# Designing a nanobody against ribosomal protein uS9

The starting design was a 120-residue nanobody that sat across several strands and adjoining loops of its target, small ribosomal subunit protein uS9 from Elusimicrobiota. All structures here were modelled, so every effect on binding is a prediction, not a measurement.

Target sequence: MGKNEAVRATGRRKNAIAQVRVLPKGEGKITVNAKPVEIYFNGLPHQVRDVRSPLEVIESAKGNDYVVKVIGGGISGQAGAARHAIARALVKVDEKNKKALKAAGFLTRDPRMVERKKSGQPKARKRFQYSKR

Starting nanobody: QVQLQESGGGLVQAGGSLRLSCAASGSISLGLFVGWYRQAPGKQRELLASIIDGVRLDYADSVKDRFTISRDNAKNTVYLQINSLKPEDTAVYYCNSQSFPGWDEIDDYWGQGTQVTVSS

Predicted complex (target, then binder):
Amino acid sequence: MGKNEAVRATGRRKNAIAQVRVLPKGEGKITVNAKPVEIYFNGLPHQVRDVRSPLEVIESAKGNDYVVKVIGGGISGQAGAARHAIARALVKVDEKNKKALKAAGFLTRDPRMVERKKSGQPKARKRFQYSKR
Amino acid sequence: QVQLQESGGGLVQAGGSLRLSCAASGSISLGLFVGWYRQAPGKQRELLASIIDGVRLDYADSVKDRFTISRDNAKNTVYLQINSLKPEDTAVYYCNSQSFPGWDEIDDYWGQGTQVTVSS
Repeated sequence: MGKNEAVRATGRRKNAIAQVRVLPKGEGKITVNAKPVEIYFNGLPHQVRDVRSPLEVIESAKGNDYVVKVIGGGISGQAGAARHAIARALVKVDEKNKKALKAAGFLTRDPRMVERKKSGQPKARKRFQYSKR
Repeated sequence: QVQLQESGGGLVQAGGSLRLSCAASGSISLGLFVGWYRQAPGKQRELLASIIDGVRLDYADSVKDRFTISRDNAKNTVYLQINSLKPEDTAVYYCNSQSFPGWDEIDDYWGQGTQVTVSS
């Protein structure tokens, strides 16, 4: 029932990229690269707060768990990428979430980003072709 | 077996320059993210420069006006030009390549490093 229906999204900040998978019927737990978010960011409260902030805007989001994978960038960029990925996943869970997340600024990636592809795929030539690696 | 291989390190006088190379060999290609790191004795490894999607560059503030990263996809190689070298740049320099093979997985490859030693 929830196998291939898991909600997934990608987020970006600077040279960091995050992928998230939403697990329904959870308790608001977030893991980053197989570690609790608090452990992954070594207890740094700013980064942890950034990653969790979409859950404070969308109360129903605390009913899910989130599995996040990040690559690239530094710690701040990775936290921003994860926040962006979670926010985009929450819009996919329920389109009604979009207004609040947009107002909070969580649907905008790094202002210094180059142009995003039309469908949200990486800006790619033929070798990227819409699919993720 | 497949590896990332750094080269181009060595001993150089302060003020000098080196060009470091990171070549992927075997069946792998350089990934979506490629970064250059360094680690001096007794210090933590630090990210200096990175390139993502072959086009977006980022630099640590400590090196942004002296280091340049570039990528040659035909040679499956990333370069780090390091100019105006100072004794504090002495470290082992590492290349890292990361990608997402799937939604829940990370490919994460590191080279063995190349020593850069800057004498005064």

Residues are numbered sequentially along each chain, without an antibody scheme.

The binder's CDR3 covered the strands: F100 lay among target I17, Q19, K69, V70 and I71, W103 and I106 packed nearby, and D104 formed a salt bridge with target R21. In CDR2, S50 and R56 hydrogen-bonded to target N15, while D53 and D58 paired with target R12 and K14, respectively. Binder F33, L47 and Q98 met the target's glycine loop at G72 and G73. Each variant was built from, and compared with, the best design so far, called the parent.

## 1. L30A

The predicted effect of L30A on affinity was strongly detrimental. This CDR1 leucine had made no steady contact with the target, yet the alanine variant could not be placed reliably. The contacts do not explain the loss, though leucine may have supported the loop's shape.

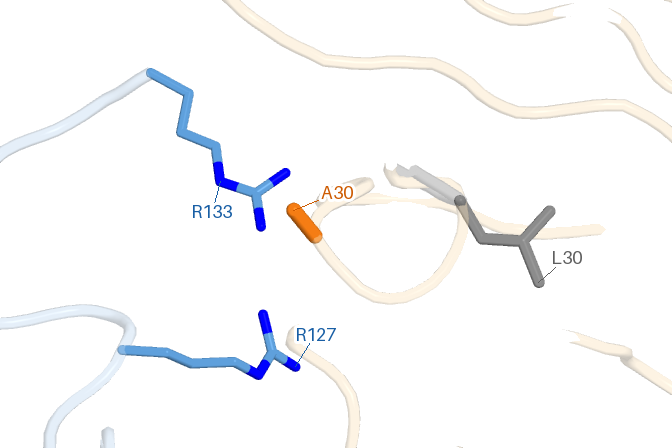
L30A overlaid on the parent's pose near target R127 and R133, with the old side chain gray, the new one orange and target residues blue. Each close-up shows one of several predicted models, with close polar atoms joined by dashes; some don't hold up in repeat predictions, and the text doesn't count them.

## 2. I52L

Compared with the parent, I52L produced tighter predicted binding and was carried forward. Leucine rested against target N15 and I17, as isoleucine had, but the pose shifted and binder D53 lost its salt bridge to target R12. Moving the side-chain branch one carbon outward may have improved the fit of CDR2 enough to outweigh that loss.

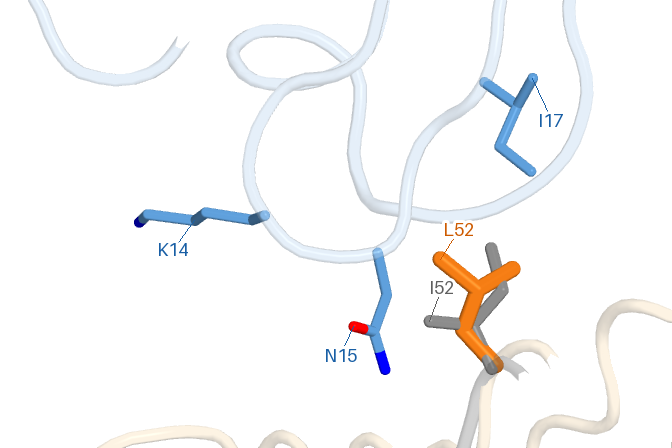
I52L beside target K14, N15 and I17.

## 3. L57Y, D58I and I106V

With L57Y, D58I and I106V, the modelled complex seemed far more loosely bound. In the parent, binder L57 had grazed target N15, D58 had rested against it, and I106 had covered target K69 and I71. The variant had no dependable pose. Lost polarity beside N15 or a shorter side chain at 106 could have mattered, but the substitutions were not separated.

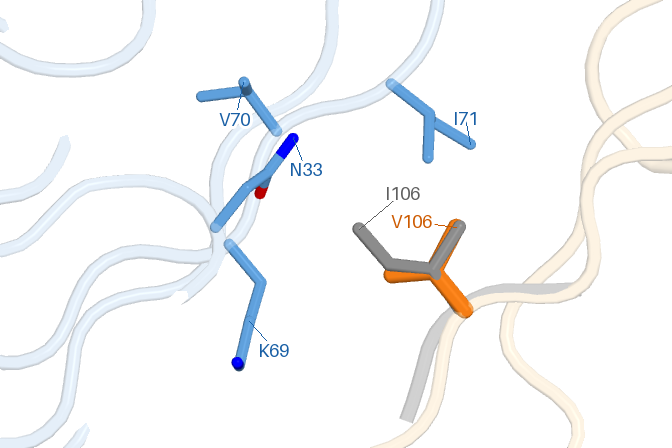
I106V overlaid on the parent's pose, with target N33, K69, V70 and I71.

## 4. F33Y, D58S and F100Y

Due to F33Y, D58S and F100Y, the predicted interaction was severely undermined. Binder Y33 touched target G72 but lost phenylalanine's contact with N15, while S58 stayed against N15. Y100 gave up packing against target I17 and hydrogen-bonded to the backbone of I17, K69 and V70, and binder D104 gained a backbone hydrogen bond to K69. Extra hydrogen bonds need not help: burying a hydroxyl strips it of water, a cost that may have gone unpaid here, although no single substitution could be blamed.

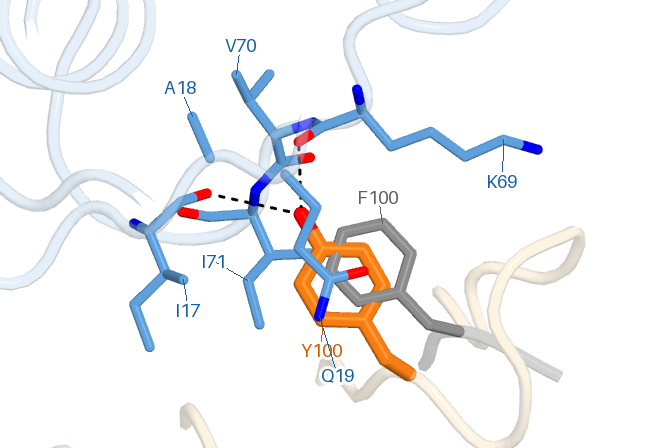
F100Y among target I17, Q19, K69, V70 and I71.

## 5. D104W

Essentially no effect on affinity was expected from D104W, and the parent was retained. Aspartate's salt bridge to target R21 gave way to tryptophan packing against R8, V20 and R21. An indole can lie along an arginine side chain, and this new surface apparently just offset the lost charge pair.

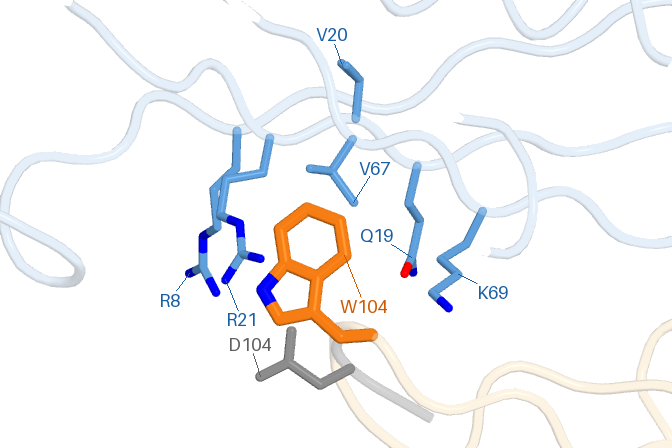
D104W with the parent overlaid on the variant's pose, near target R8, V20 and R21.

## 6. L52T, F100R and W103E

Relative to the parent, L52T, F100R and W103E produced much looser predicted binding. No convincing arrangement of the complex remained. Binder L52 had covered target N15 and I17, F100 the patch around V70, and W103 the surface of R8, A9, T10 and Q19. Making all three polar or charged probably sacrificed too much nonpolar packing, even with target arginines available to glutamate.

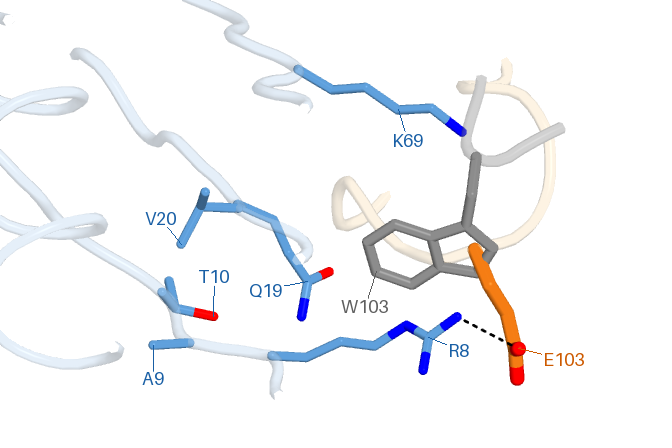
W103E near target R8, A9, T10 and Q19.

## 7. W103V

With W103V, the complex seemed much more loosely bound in the prediction. Tryptophan had spread over target R8, A9, T10 and Q19, whereas valine only brushed R8 and K69. A new backbone hydrogen bond from binder G102 to target K69 did not compensate. Valine is also hydrophobic, so the position appeared to need the ring's breadth.

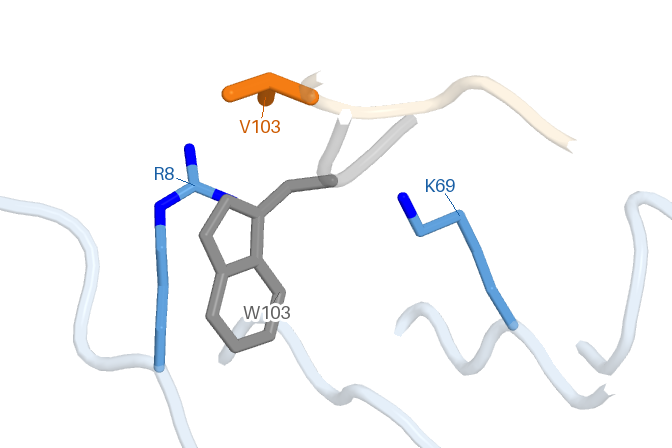
W103V with the parent overlaid on the variant's pose, beside target R8 and K69.

## 8. F33V and S50F

The computed interaction was greatly weakened by F33V and S50F, and the binder's placement became uncertain. Binder F33 had lain against target N15 and G72, and S50 had hydrogen-bonded to N15. Valine offers less reach, and phenylalanine replaces a small hydroxyl-bearing side chain with a bulky ring, so either could have disrupted the fit around N15.

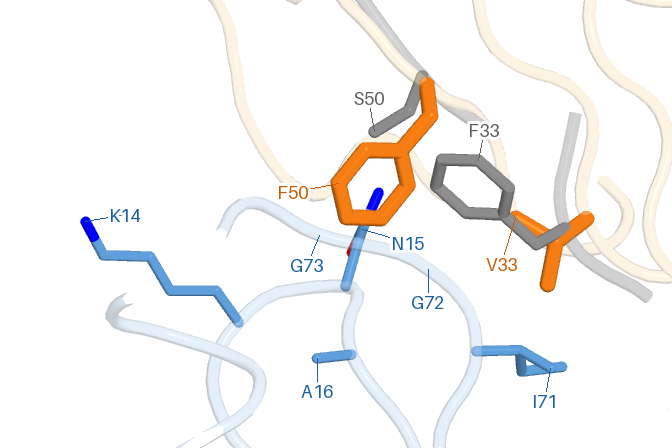
F33V and S50F overlaid on the parent's pose, near target N15, G72 and G73.

## 9. F100N and D104W

The expected effect of F100N and D104W on affinity was highly unfavorable. The pair removed both the ring lying between target I17 and I71 and the charge partnering R21, leaving no trustworthy pose. Because D104W alone had been neutral, the small, polar asparagine was the likelier cause, though a combined effect remained possible.

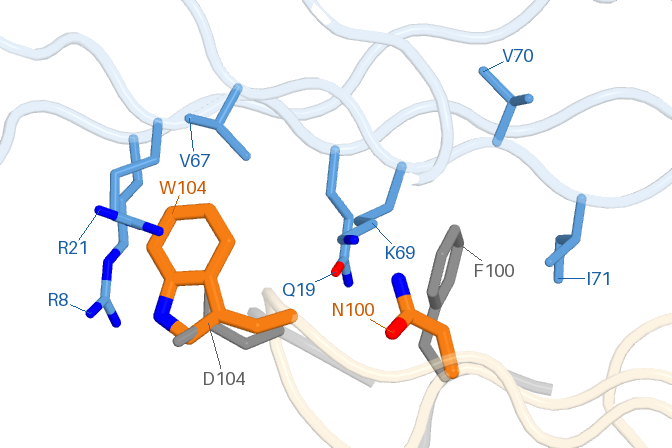
F100N and D104W overlaid on the parent's pose, with target Q19, R21, K69 and I71.

## 10. F100K

F100K gave far looser modelled binding than the parent. Phenylalanine had contacted target I17, Q19, K69, V70 and I71, while the lysine variant found no clear seat on the target. This substitution isolated position 100: a flexible, positively charged chain was presumably a poor replacement for a flat ring on a largely nonpolar patch bordered by K69.

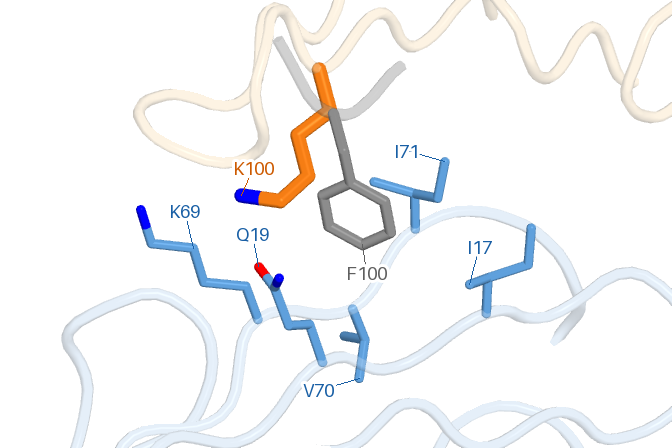
F100K among target I17, Q19, K69, V70 and I71.

## 11. S50L and I106G

With S50L and I106G, the predicted complex seemed far less tightly held, and its geometry was unresolved. Leucine lacked the hydroxyl that serine had offered target N15, and glycine removed the side chain that had covered target K69 and I71. Glycine may also have made CDR3 more flexible, but each substitution's share was unknown.

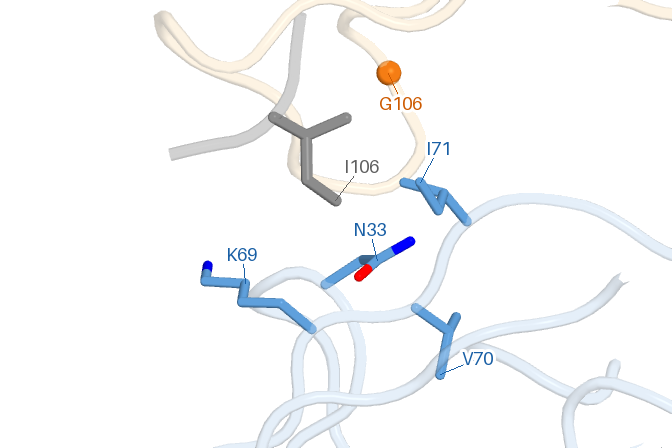
I106G overlaid on the parent's pose, beside target N33, K69, V70 and I71.

## 12. F33L and D104Y

Owing to F33L and D104Y, the modelled interaction was badly undermined. The ring against target N15 and G72 was removed along with the charge facing R21, and no reliable pose emerged. Position 104 had already tolerated an aromatic residue, which cast suspicion on F33L, although tyrosine need not behave like tryptophan.

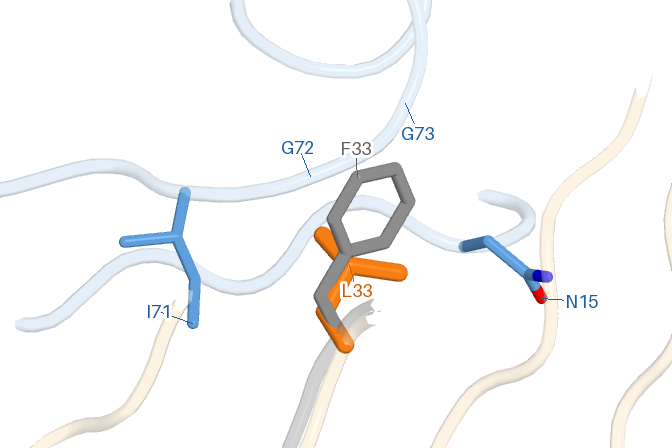
F33L overlaid on the parent's pose, with target N15, I71, G72 and G73.

## 13. I51H

The computed effect of I51H on affinity was sharply detrimental. Binder I51 had only skimmed target N15, so direct contacts hardly explain why the variant lacked a well-defined pose. This residue commonly faces a nanobody's core, where a polar imidazole might have disturbed the neighboring S50 and L52.

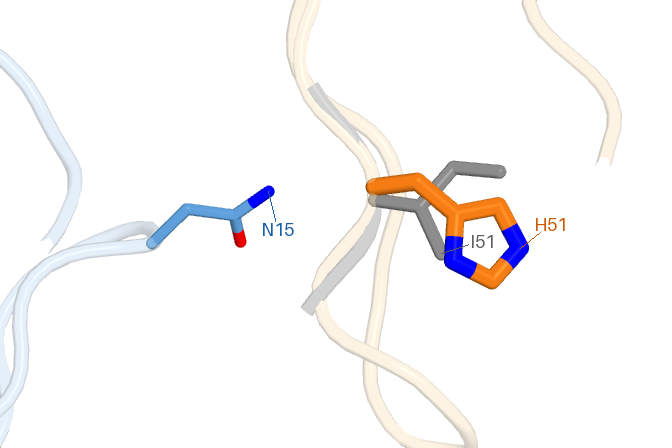
I51H overlaid on the parent's pose near target N15.

## 14. F33Y and R56N

Against the parent, F33Y and R56N produced tighter predicted binding, and both were kept. Y33 preserved the ring's contacts with target N15 and G72 and added a hydrogen bond to the backbone of G73. Glycine leaves its backbone accessible, which plausibly suited the hydroxyl. N56 retained the backbone hydrogen bond to N15 while removing a positive charge near a basic target.

Neither substitution was isolated. F33Y had also appeared in variant 4, without the G73 bond, suggesting that its contribution depended on the accompanying changes.

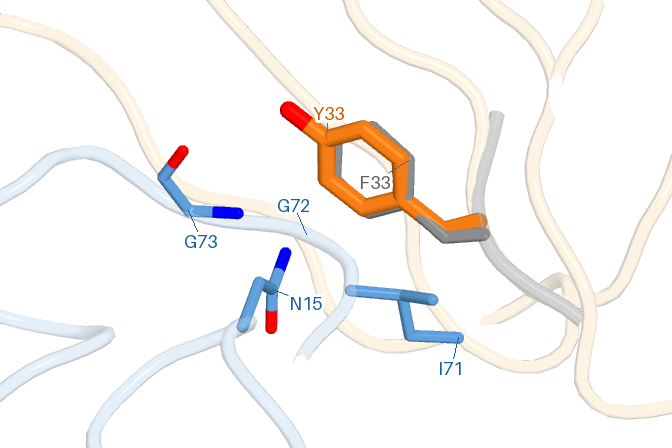
F33Y beside target N15, I71, G72 and G73.

## 15. L32Q, D104W and I106M

With L32Q, D104W and I106M, the modelled complex seemed more tightly bound, and this variant became the parent. Binder Q32 settled against target I71, where leucine had only brushed I17 and I71. W104 exchanged the R21 salt bridge for packing across target Q19, V20, R21, V67, V68 and K69, with backbone hydrogen bonds to Q19 and K69. M106 kept I71 but touched target N33 in place of K69. Elsewhere, binder Y33 gained packing against G73, and W103 lost A9 and T10.

D104W had been neutral in an earlier parent. Its broader contact here suggested that the surrounding substitutions let CDR3 settle differently, so the credit belonged to the combination.

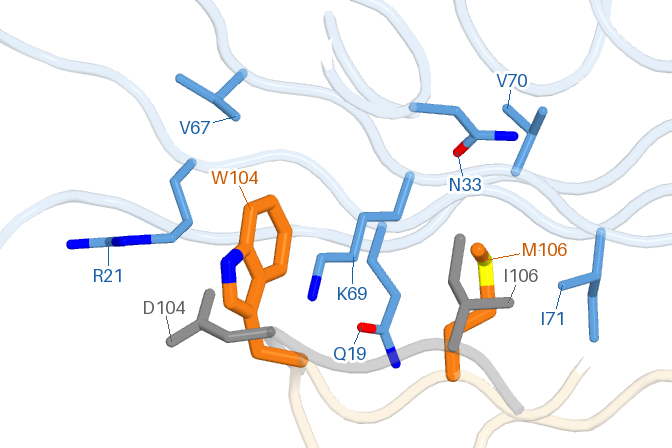
D104W and I106M with target Q19, R21, N33, V67, K69 and I71.

## 16. S50D

Due to S50D, the predicted interaction was heavily undermined. Serine had hydrogen-bonded to target N15, and the aspartate variant could not be positioned with confidence. Together with the phenylalanine and leucine variants, this suggested a confined site that accepted neither added bulk nor a buried charge.

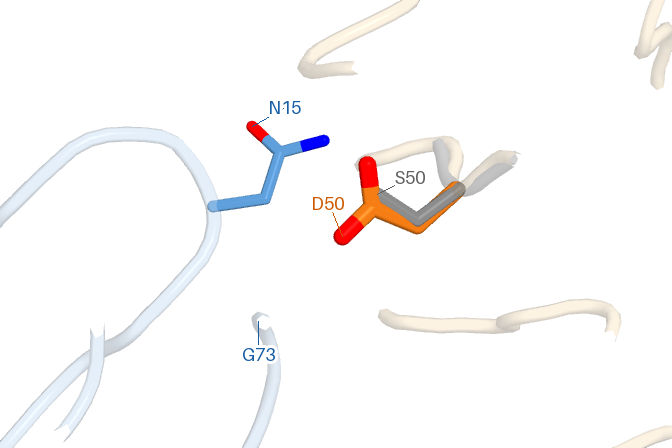
S50D overlaid on the parent's pose, near target N15 and G73.

## The final design and what the target wants

The best design was variant 15, carrying L32Q, F33Y, I52L, R56N, D104W and I106M. It was predicted to bind far better than the start, with a confidently modelled interface.

Final nanobody: QVQLQESGGGLVQAGGSLRLSCAASGSISLGQYVGWYRQAPGKQRELLASILDGVNLDYADSVKDRFTISRDNAKNTVYLQINSLKPEDTAVYYCNSQSFPGWWEMDDYWGQGTQVTVSS

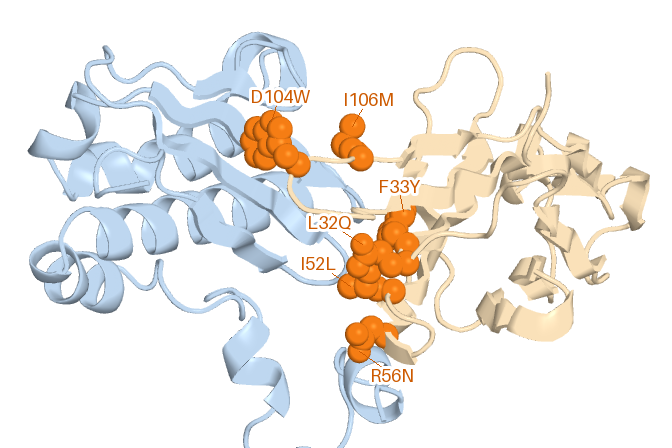
The final complex, with the target pale blue, the binder pale orange and side chains that differ from the start as orange spheres.

On the target's strands, the predictions favored large, mostly nonpolar CDR3 side chains: phenylalanine at binder position 100 between target I17 and I71, and tryptophan at 103 over R8 and Q19. Tryptophan at 104 was favored in company with binder Q32 and M106.

Around target N15 and the glycine loop, they favored a small hydrogen-bonding serine at binder position 50, leucine at 52 and an aromatic ring at 33, best as tyrosine paired with N56. Binder L47 and Q98 also held the glycine loop but were never varied.

The predictions argued against charge or added polarity at 100, a small side chain at 103, and bulk or charge at 50. Shrinking 33 or 106 also fared poorly, though only tested in combinations. Binder L30 and I51 were best left alone, despite having little or no contact with the target.